# Side-chain replacements in a minibinder for a putative acetyltransferase

Target, a putative acetyltransferase from Bermanella marisrubri: MLFMDFQTRLLEESDVSQILTLQNLCFPEVEPESDISFINKIKQSPSTCWGVFKDGTLKAYLIAIPWRTGRPLSLDQIDVLCVNPNCLYLHDLAVLPEMRGTGAAQTLLKYFFKALLKKKFSRAALVAIQGSKPYWERQGFSVQASSNAINEKLASYGSEAFYMEYHCK

Starting binder, 69 residues: MRRLLFRRVRRFRYRGESYRARVFIYLQEDILYVKLRIRAESGREVPEEVRFMARLYAFSIGRAVAAQQ

In silico complex, binder last:
């Protein structure tokens, strides 16, 4: 439950410098994605990227784009777009350690699932890294059968990674 | 099979020099691939600032093409 003076709002391109900072703090063992990667995703889907702010400082964010099931992005893939989306792809969820237990992630996920329904997609998808698979299982995601194409994309994350989908009930 | 949908050439000026960006948009299985090639008209190396601007431009072209599909 978020009791403090936090603002949750859609991200804008001007927020990208703070996004890069949080990426480095939240994912120190993953190669950082570029500013152009975040800019392109926000431009691609401005209605599905959110941030939690306190006094103008970004504390958590969620980046999602309409996409295709079975086609996870590789790390820092910036040269592709989707023309016939059938899912909402949760690309990134980052929460500063100081925000754990405040409900920030749950708030961002609430917006994500509302957007999933509003866009009338029957599925969501993500790549779980750094031992996050149990967390996503608790949110209703499940690991999908792999293919050579999926495994090639997962390898770019350098460590154990799982392609997972959520199916609307 | 990848199919060429769109091609554009754009000139950029930066610090008194001209650069040509060639953007190619391919479609394969509901995914658009945005390919970008940049050259300085002088033959010199392309500054990172120009590469960044050209990448933003190329992706904007890709978004416009995707919206037409």
């Amino acid at each position: 439950m978020l009791f403090m003076d936090f603002q949750t709002r859609l991200l804008e391109e001007s927020d990208v410098s703070q996004i890069l900072t949080l990426q480095n703090l939240c994912f120190p063992e993953v190669e950082p994605e570029s500013d152009i990667s975040f800019i392109n995703k926000i431009k691609q889907s401005p209605s599905t990227c959110w941030g939690v702010f306190k006094d103008g400082t970004l504390k958590a964010y969620l980046i999602a784009i309409p996409w295709r099931t079975g086609r996870p992005l590789s790390l820092d893939q910036i040269d592709v777009l989707c023309v016939n989306p059938n899912c909402l792809y949760l690309h990134d969820l980052a929460v500063l350690p100081e925000m754990r237990g405040t409900g920030a992630a749950q708030t961002l996920l609430k917006y994500f699932f509302k957007a999933l329904l509003k866009k009338k997609f029957s599925r969501a998808a993500l790549v779980a890294i750094q031992g996050s698979k149990p967390y996503w299982e608790r949110q209703g995601f499940s690991v999908q059968a792999s293919s050579n194409a999926i495994n090639e994309k997962l390898a770019s994350y350098g460590s154990e990674a799982f392609y997972m989908e959520y199916h609307c009930k | 099979m990848r199919r060429l949908l769109f091609r554009r050439v754009r000139r950029f000026r930066y610090r008194g020099e001209s650069y040509r960006a060639r953007v190619f948009i391919y479609l394969q299985e509901d995914i658009l691939y945005v390919k970008l090639r940049i050259r300085a008209e002088s033959g010199r190396e392309v500054p990172e600032e120009v590469r960044f601007m050209a990448r933003l431009y190329a992706f904007s072209i890709g978004r416009a093409v995707a919206a037409q599909q």

The binder's third strand pairs with the target's backbone along Asp79 to Leu81, and the loop before it reaches the target's Arg68, Arg71, Val83 and Asn84. The binder's helix lies against target Leu81 and a target helix bearing Ile36, Ile39, Asn40 and Lys43.

Every structure and every effect of a sequence change described here is computed, not measured. Each variant is made from, and compared with, the current lead, initially the starting binder.

## Glu29→Asp

Binder loop residue Glu29 forms a salt bridge and a backbone hydrogen bond with target Arg71. True or false: with Glu29→Asp, predicted binding falls below the current lead's.

Result: False; it is about the same, and Glu29 stays. The shorter Asp keeps the hydrogen bond but loses the salt bridge, which therefore seems to contribute little.

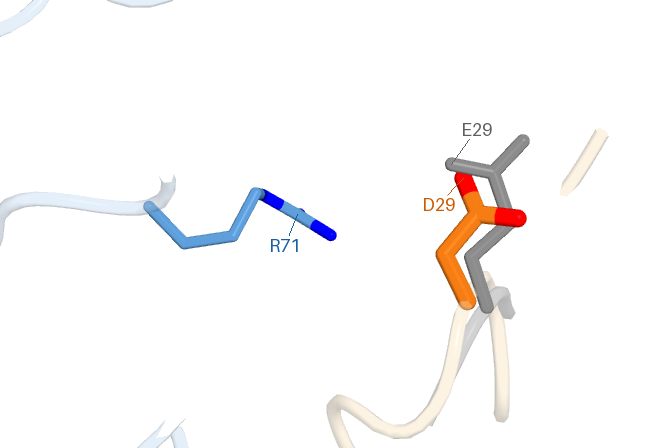
Glu29→Asp beside target Arg71, with the old side chain gray, the new one orange and target residues blue. In every panel, a dashed line is a polar contact in that particular model; a bond that most other predictions lack is treated as absent in the text.

## Leu32→Met

Leu32, in the binder's third strand, pairs its backbone with target Leu81 and rests on Val83. Which way, if any, does Leu32→Met move predicted binding?

Result: Downward, so Leu32 stays. Met keeps these contacts and adds packing on Leu81, while binder Lys35 gains a salt bridge to target Asp79. The contacts do not explain the decline.

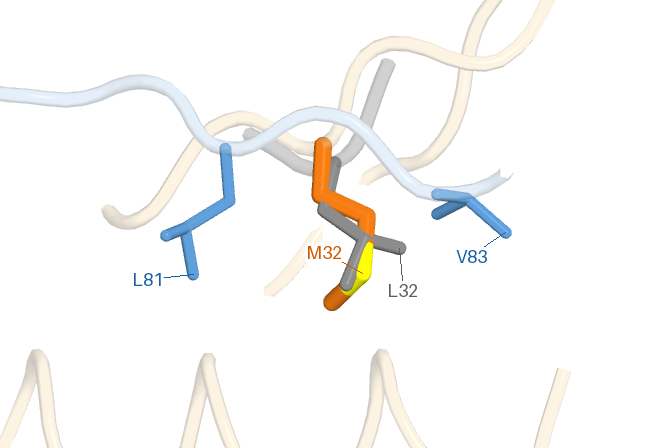
Leu32→Met with target Leu81 and Val83.

## Gln28→Arg

Gln28, in the binder's second strand, only grazes target Arg71. Does Gln28→Arg bring stronger predicted binding?

Result: No; it roughly matches the current lead and is not kept. Arg makes no lasting contact with the target, suggesting that this position is peripheral.

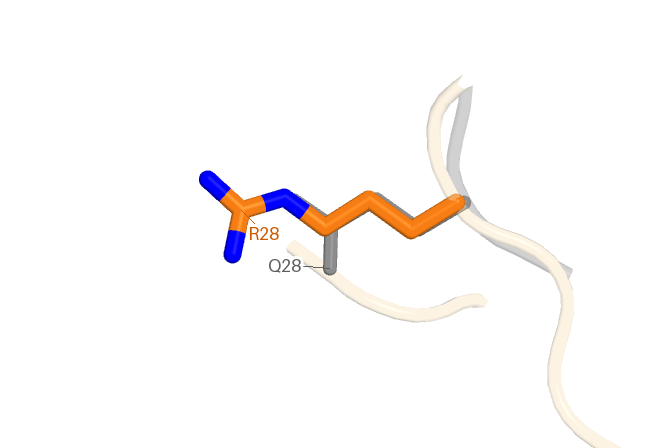
Gln28→Arg, with no target residue near enough to show.

## Phe59→Leu

Phe59, on the binder's helix, lies against target Asn40 and Leu81. Is Phe59→Leu bad news for predicted binding?

Result: No, neither good nor bad, and Phe59 stays. Leu holds Asn40 but loses Leu81. Nearby, binder Leu56 takes over target Ile39 from Phe52, and binder Arg63 hydrogen-bonds to Asn40 and meets Gln44. These adjustments may compensate for the smaller side chain.

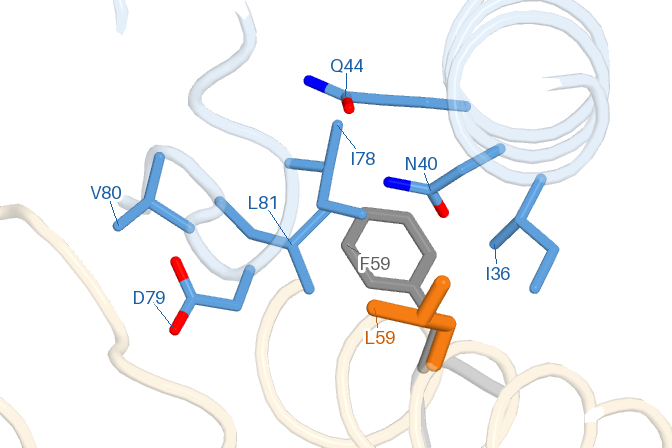
Phe59→Leu among target residues including Asn40, Gln44 and Leu81.

## Phe52→Leu

Phe52, on the binder's helix, covers target Ile36 and Ile39. Does Phe52→Leu help or hurt predicted binding?

Result: It hurts, and is dropped. Leu merely brushes Ile36 and misses Ile39. The ring's greater reach is probably needed to bury this hydrophobic patch.

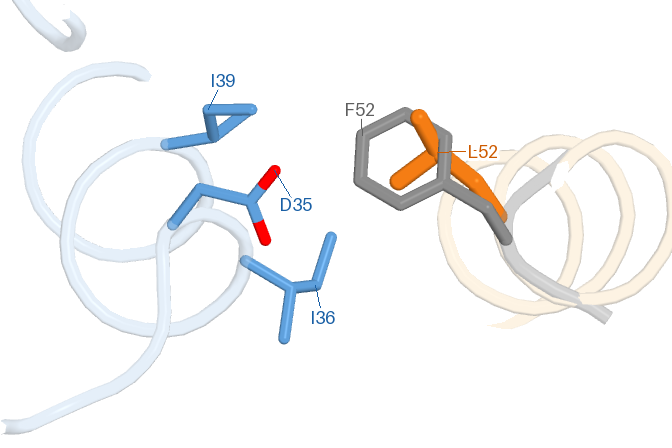
Phe52→Leu with target Asp35, Ile36 and Ile39.

## Ile31→Val

Ile31, in the binder's third strand, nestles against target Trp67, Val80 and Cys82. True or false: with Ile31→Val, the binder is predicted to bind less well.

Result: True, and by a large margin, so Ile31 stays. Val retains only Val80. Although it is just one carbon smaller, it apparently leaves a closely fitted hydrophobic pocket underfilled.

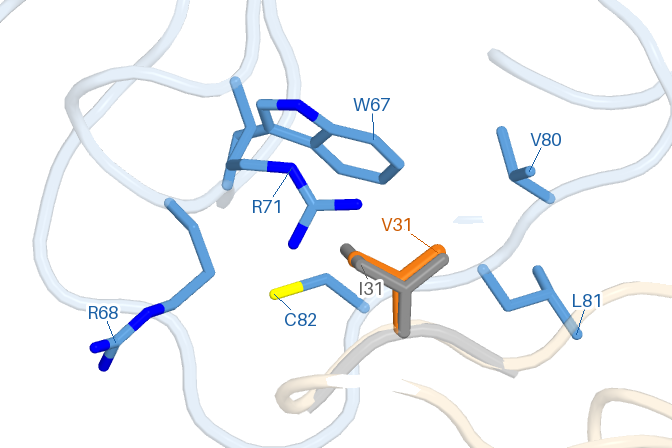
Ile31→Val among target residues including Trp67, Val80 and Cys82.

## Phe59→Gln

The binder's Phe59 ring sits on target Asn40 and Leu81. For the Phe59→Gln variant, give the direction of any change in predicted binding.

Result: Downward, and the variant is set aside. Gln touches Asn40 and hydrogen-bonds to the backbone of target Ile78, but loses Leu81. Leu also lost that contact without penalty, so the likelier cost is placing a polar amide where a nonpolar group fits.

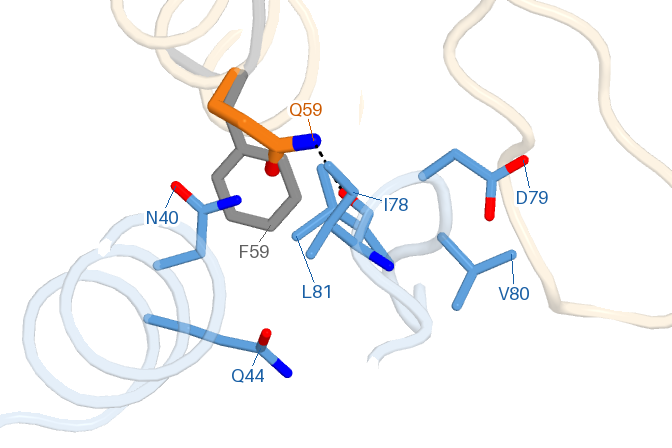
Phe59→Gln among target residues including Asn40, Ile78 and Leu81.

## Leu56→Ser

Leu56, on the binder's helix, leans on target Ile36. Is Leu56→Ser expected to strengthen binding?

Result: No, predicted binding weakens, and Leu56 stays. Ser loses Ile36 and scarcely reaches target Lys43. A small polar side chain probably leaves a gap in the hydrophobic layer between the helices.

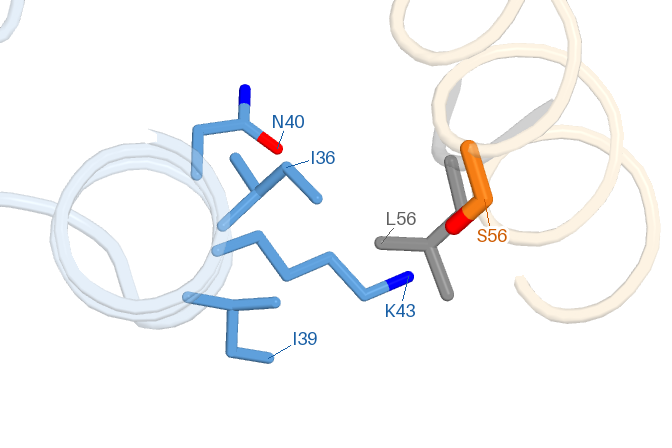
Leu56→Ser with target Ile36, Ile39, Asn40 and Lys43.

## Val34→Ile

Val34, in the binder's third strand, meets the target only through a backbone hydrogen bond with Asp79. Is Val34→Ile bad news for predicted binding?

Result: No, it is good news, and this variant becomes the current lead. Ile keeps the bond and packs against Asp79 and Leu81, while binder Phe59 gains contact with target Gln44. The extra carbon seems to fill spare room while preserving the branched shape that suits a strand.

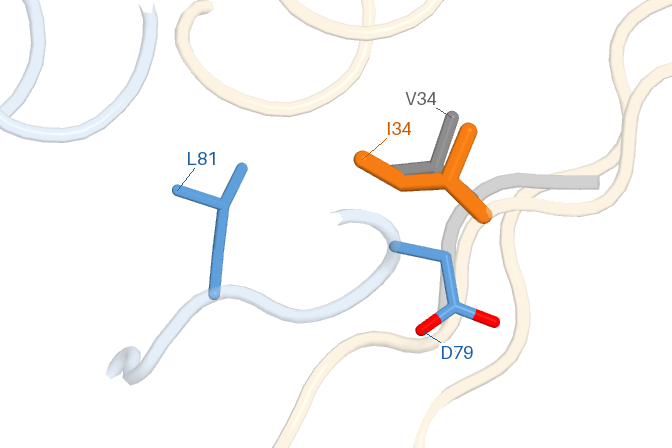
Val34→Ile with target Asp79 and Leu81.

## Leu32→Met with Ile34 present

In the current lead, binder Leu32 still pairs with target Leu81 and touches Val83. Does Leu32→Met help or hurt predicted binding here?

Result: It hurts, and Leu32 remains. Met again adds packing on Leu81 to no benefit. One possibility is that its flexible, unbranched chain supports the paired strand less well.

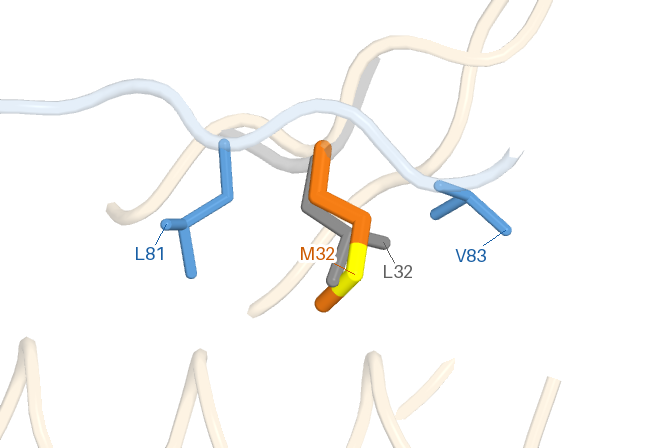
Leu32→Met in the Ile34 background, with target Leu81 and Val83.

## Arg63→Met

Arg63, on the binder's helix, packs against target Leu81 and Lys43, bringing like charges close together. True or false: with Arg63→Met, predicted binding is poorer than the current lead's.

Result: False; it improves, and Met63 is carried forward. Met keeps both packing partners and adds Gln44, while binder Asp30 gains a hydrogen bond to target Asn84. A long, neutral side chain probably preserves the packing while removing the repulsion from Lys43.

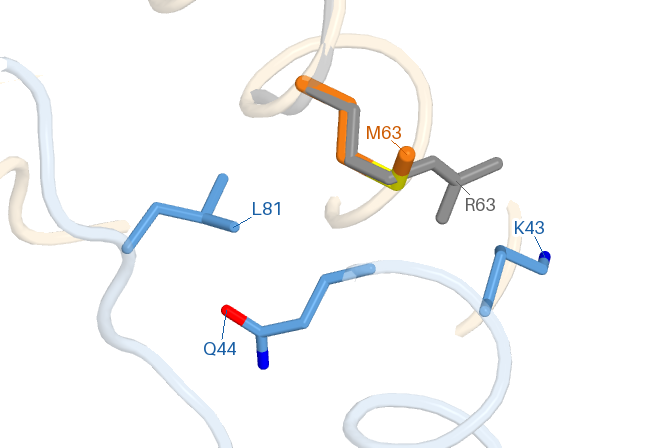
Arg63→Met with target Lys43, Gln44 and Leu81.

## Ser60→Asp

Ser60, on the binder's helix, has no consistent contact with the target. In which direction, if either, does Ser60→Asp shift predicted binding?

Result: Neither, so Ser60 stays. Asp forms a salt bridge with target Lys43, but binder Asp30 loses its hydrogen bond to Asn84. These may cancel, or the new charge pair may barely repay the cost of shedding water.

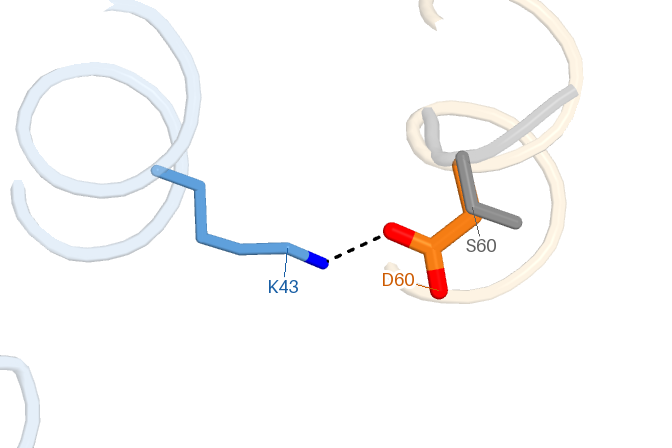
Ser60→Asp with target Lys43.

## Ile34→Phe

In the current lead, the binder's strand residue Ile34 pairs with and packs against target Asp79. Does Ile34→Phe give stronger predicted binding?

Result: No, it is far weaker, and Ile34 stays. Phe keeps the backbone bond and touches both Asp79 and Leu81, so lost contacts are not the explanation. A space that favors Ile over Val may simply be too tight for a rigid ring.

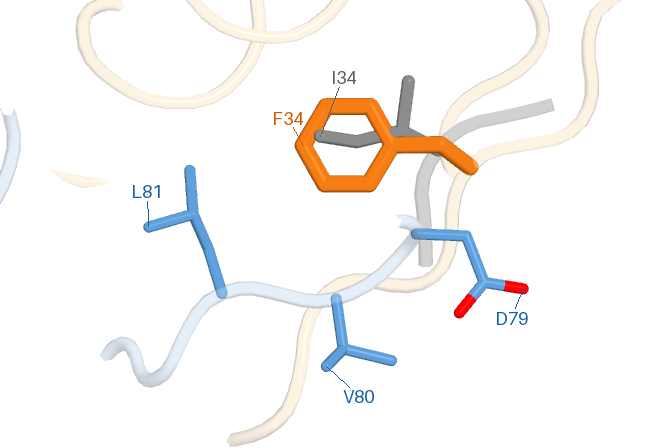
Ile34→Phe with target Asp79, Val80 and Leu81.

## Arg55→Ile

Arg55, on the binder's helix, rests against target Ile36. Is Arg55→Ile bad news for predicted binding?

Result: No, it makes little difference and is not adopted. Ile also touches Ile36, but binder Leu56 loses its contact there. The replacement seems to redistribute packing without adding to it.

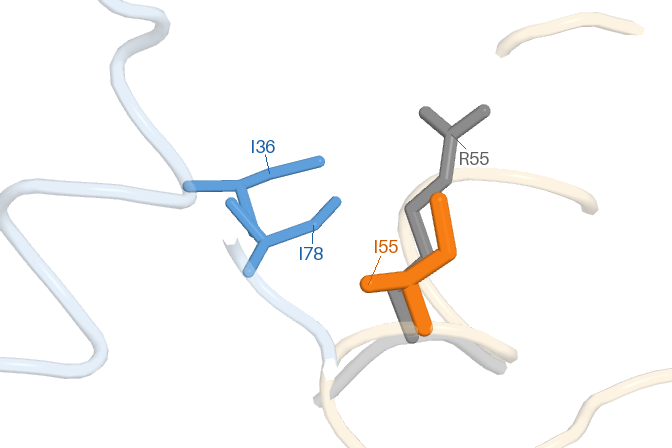
Arg55→Ile with target Ile36 and Ile78.

## Phe59→Gln with Ile34 and Met63 present

Binder Phe59 now touches target Asn40, Gln44 and Leu81. Does Phe59→Gln help or hurt predicted binding in this setting?

Result: It hurts, and Phe59 remains. Gln packs on and hydrogen-bonds to Asn40 but loses Gln44 and Leu81, and binder Met63 also loses Gln44. Again, a hydrogen bond appears to be a poor substitute for nonpolar bulk here.

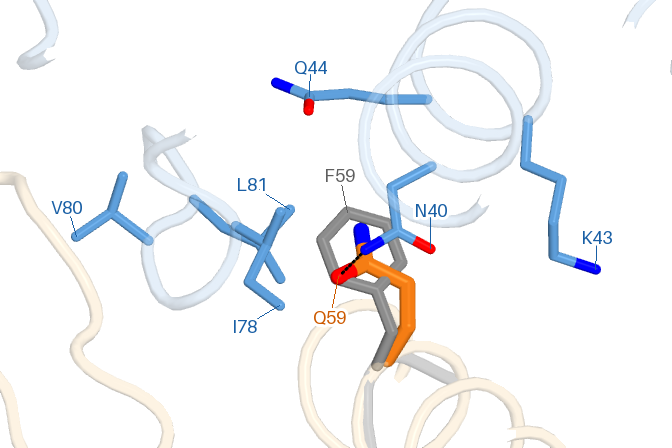
Phe59→Gln among target residues including Asn40, Lys43, Gln44 and Leu81.

## Leu32→Ile

The binder's Leu32 continues to pair with target Leu81 and lie against Val83. True or false: with Leu32→Ile, predicted binding drops below the current lead's.

Result: False; it is about equal, and Leu32 stays. Ile keeps the pairing and touches Leu81 and Val83, just as Met did. Their different outcomes suggest that a branched shape matters more here than the added contact.

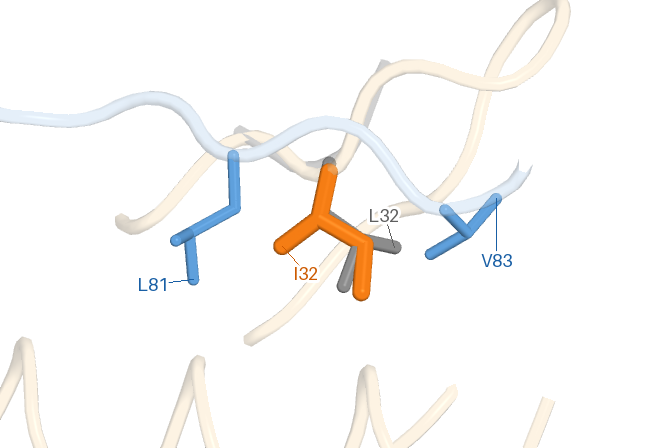
Leu32→Ile with target Leu81 and Val83.

## Ala66→Lys

Ala66, on the binder's helix, makes only glancing contact with target Val83. For the Ala66→Lys variant, which way does predicted binding move, if at all?

Result: Upward, and this variant becomes the current lead. Lys packs along target Cys82 and Val83 and hydrogen-bonds to the Cys82 backbone, while binder Phe59 gains contact with Lys43. The long chain probably spans a gap that Ala cannot, pairing nonpolar packing with a polar tip.

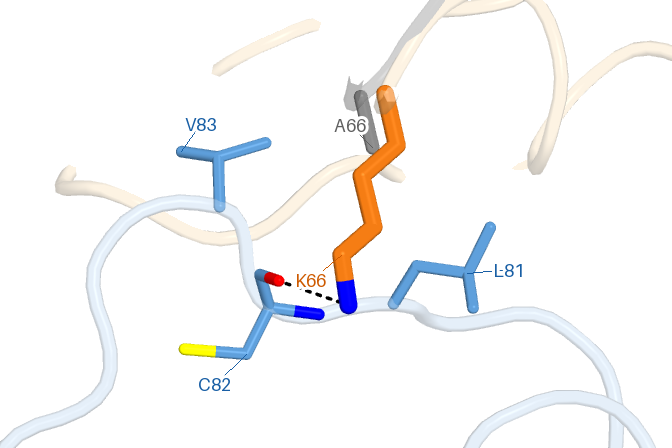
Ala66→Lys with target Leu81, Cys82 and Val83.

## The final design

The best design combines Val34→Ile, Arg63→Met and Ala66→Lys. It is predicted to bind far better than the starting binder, and its interface is modelled with confidence.

Final sequence: MRRLLFRRVRRFRYRGESYRARVFIYLQEDILYIKLRIRAESGREVPEEVRFMARLYAFSIGMAVKAQQ

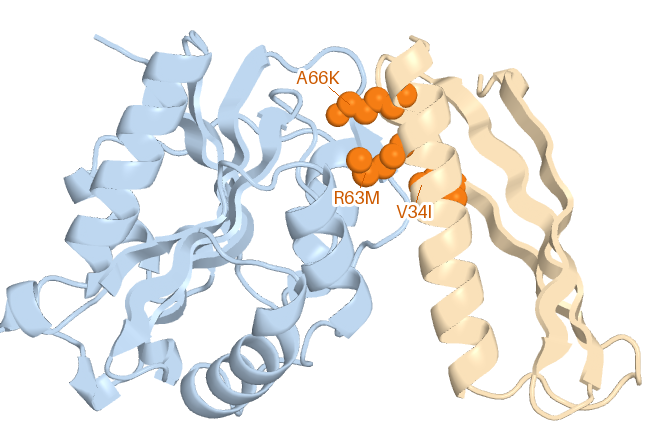
The whole final complex, with the target pale blue, the binder pale orange and the side chains that differ from the start as orange spheres.

## What this target wants from a binder

The predictions favor a binder strand that pairs with the target's backbone at Asp79 and Leu81 and carries branched, nonpolar side chains. Binder position 31 needs Ile's reach toward target Trp67 and Cys82, position 32 accepts Leu or Ile, and position 34 does best with Ile. Val at 31 and Phe at 34 are the costliest replacements, and Met at 32 is also best avoided.

On the binder's helix, the predictions favor a substantial hydrophobic face: Phe52 and Leu56 against the target's Ile36 and Ile39 patch, and Phe or Leu at 59 by Asn40. Leu at 52, Ser at 56 and Gln at 59 all weaken predicted binding. Neutral Met is preferred to positive Arg at 63, beside target Lys43, and Lys is preferred to Ala at 66, where it reaches the Cys82 backbone.

The replacements tried at binder positions 28, 29, 55 and 60 make little difference, even when a salt bridge is made or lost. Overall, the predictions favor well-fitted packing around the paired strand, with no like charges pressed together.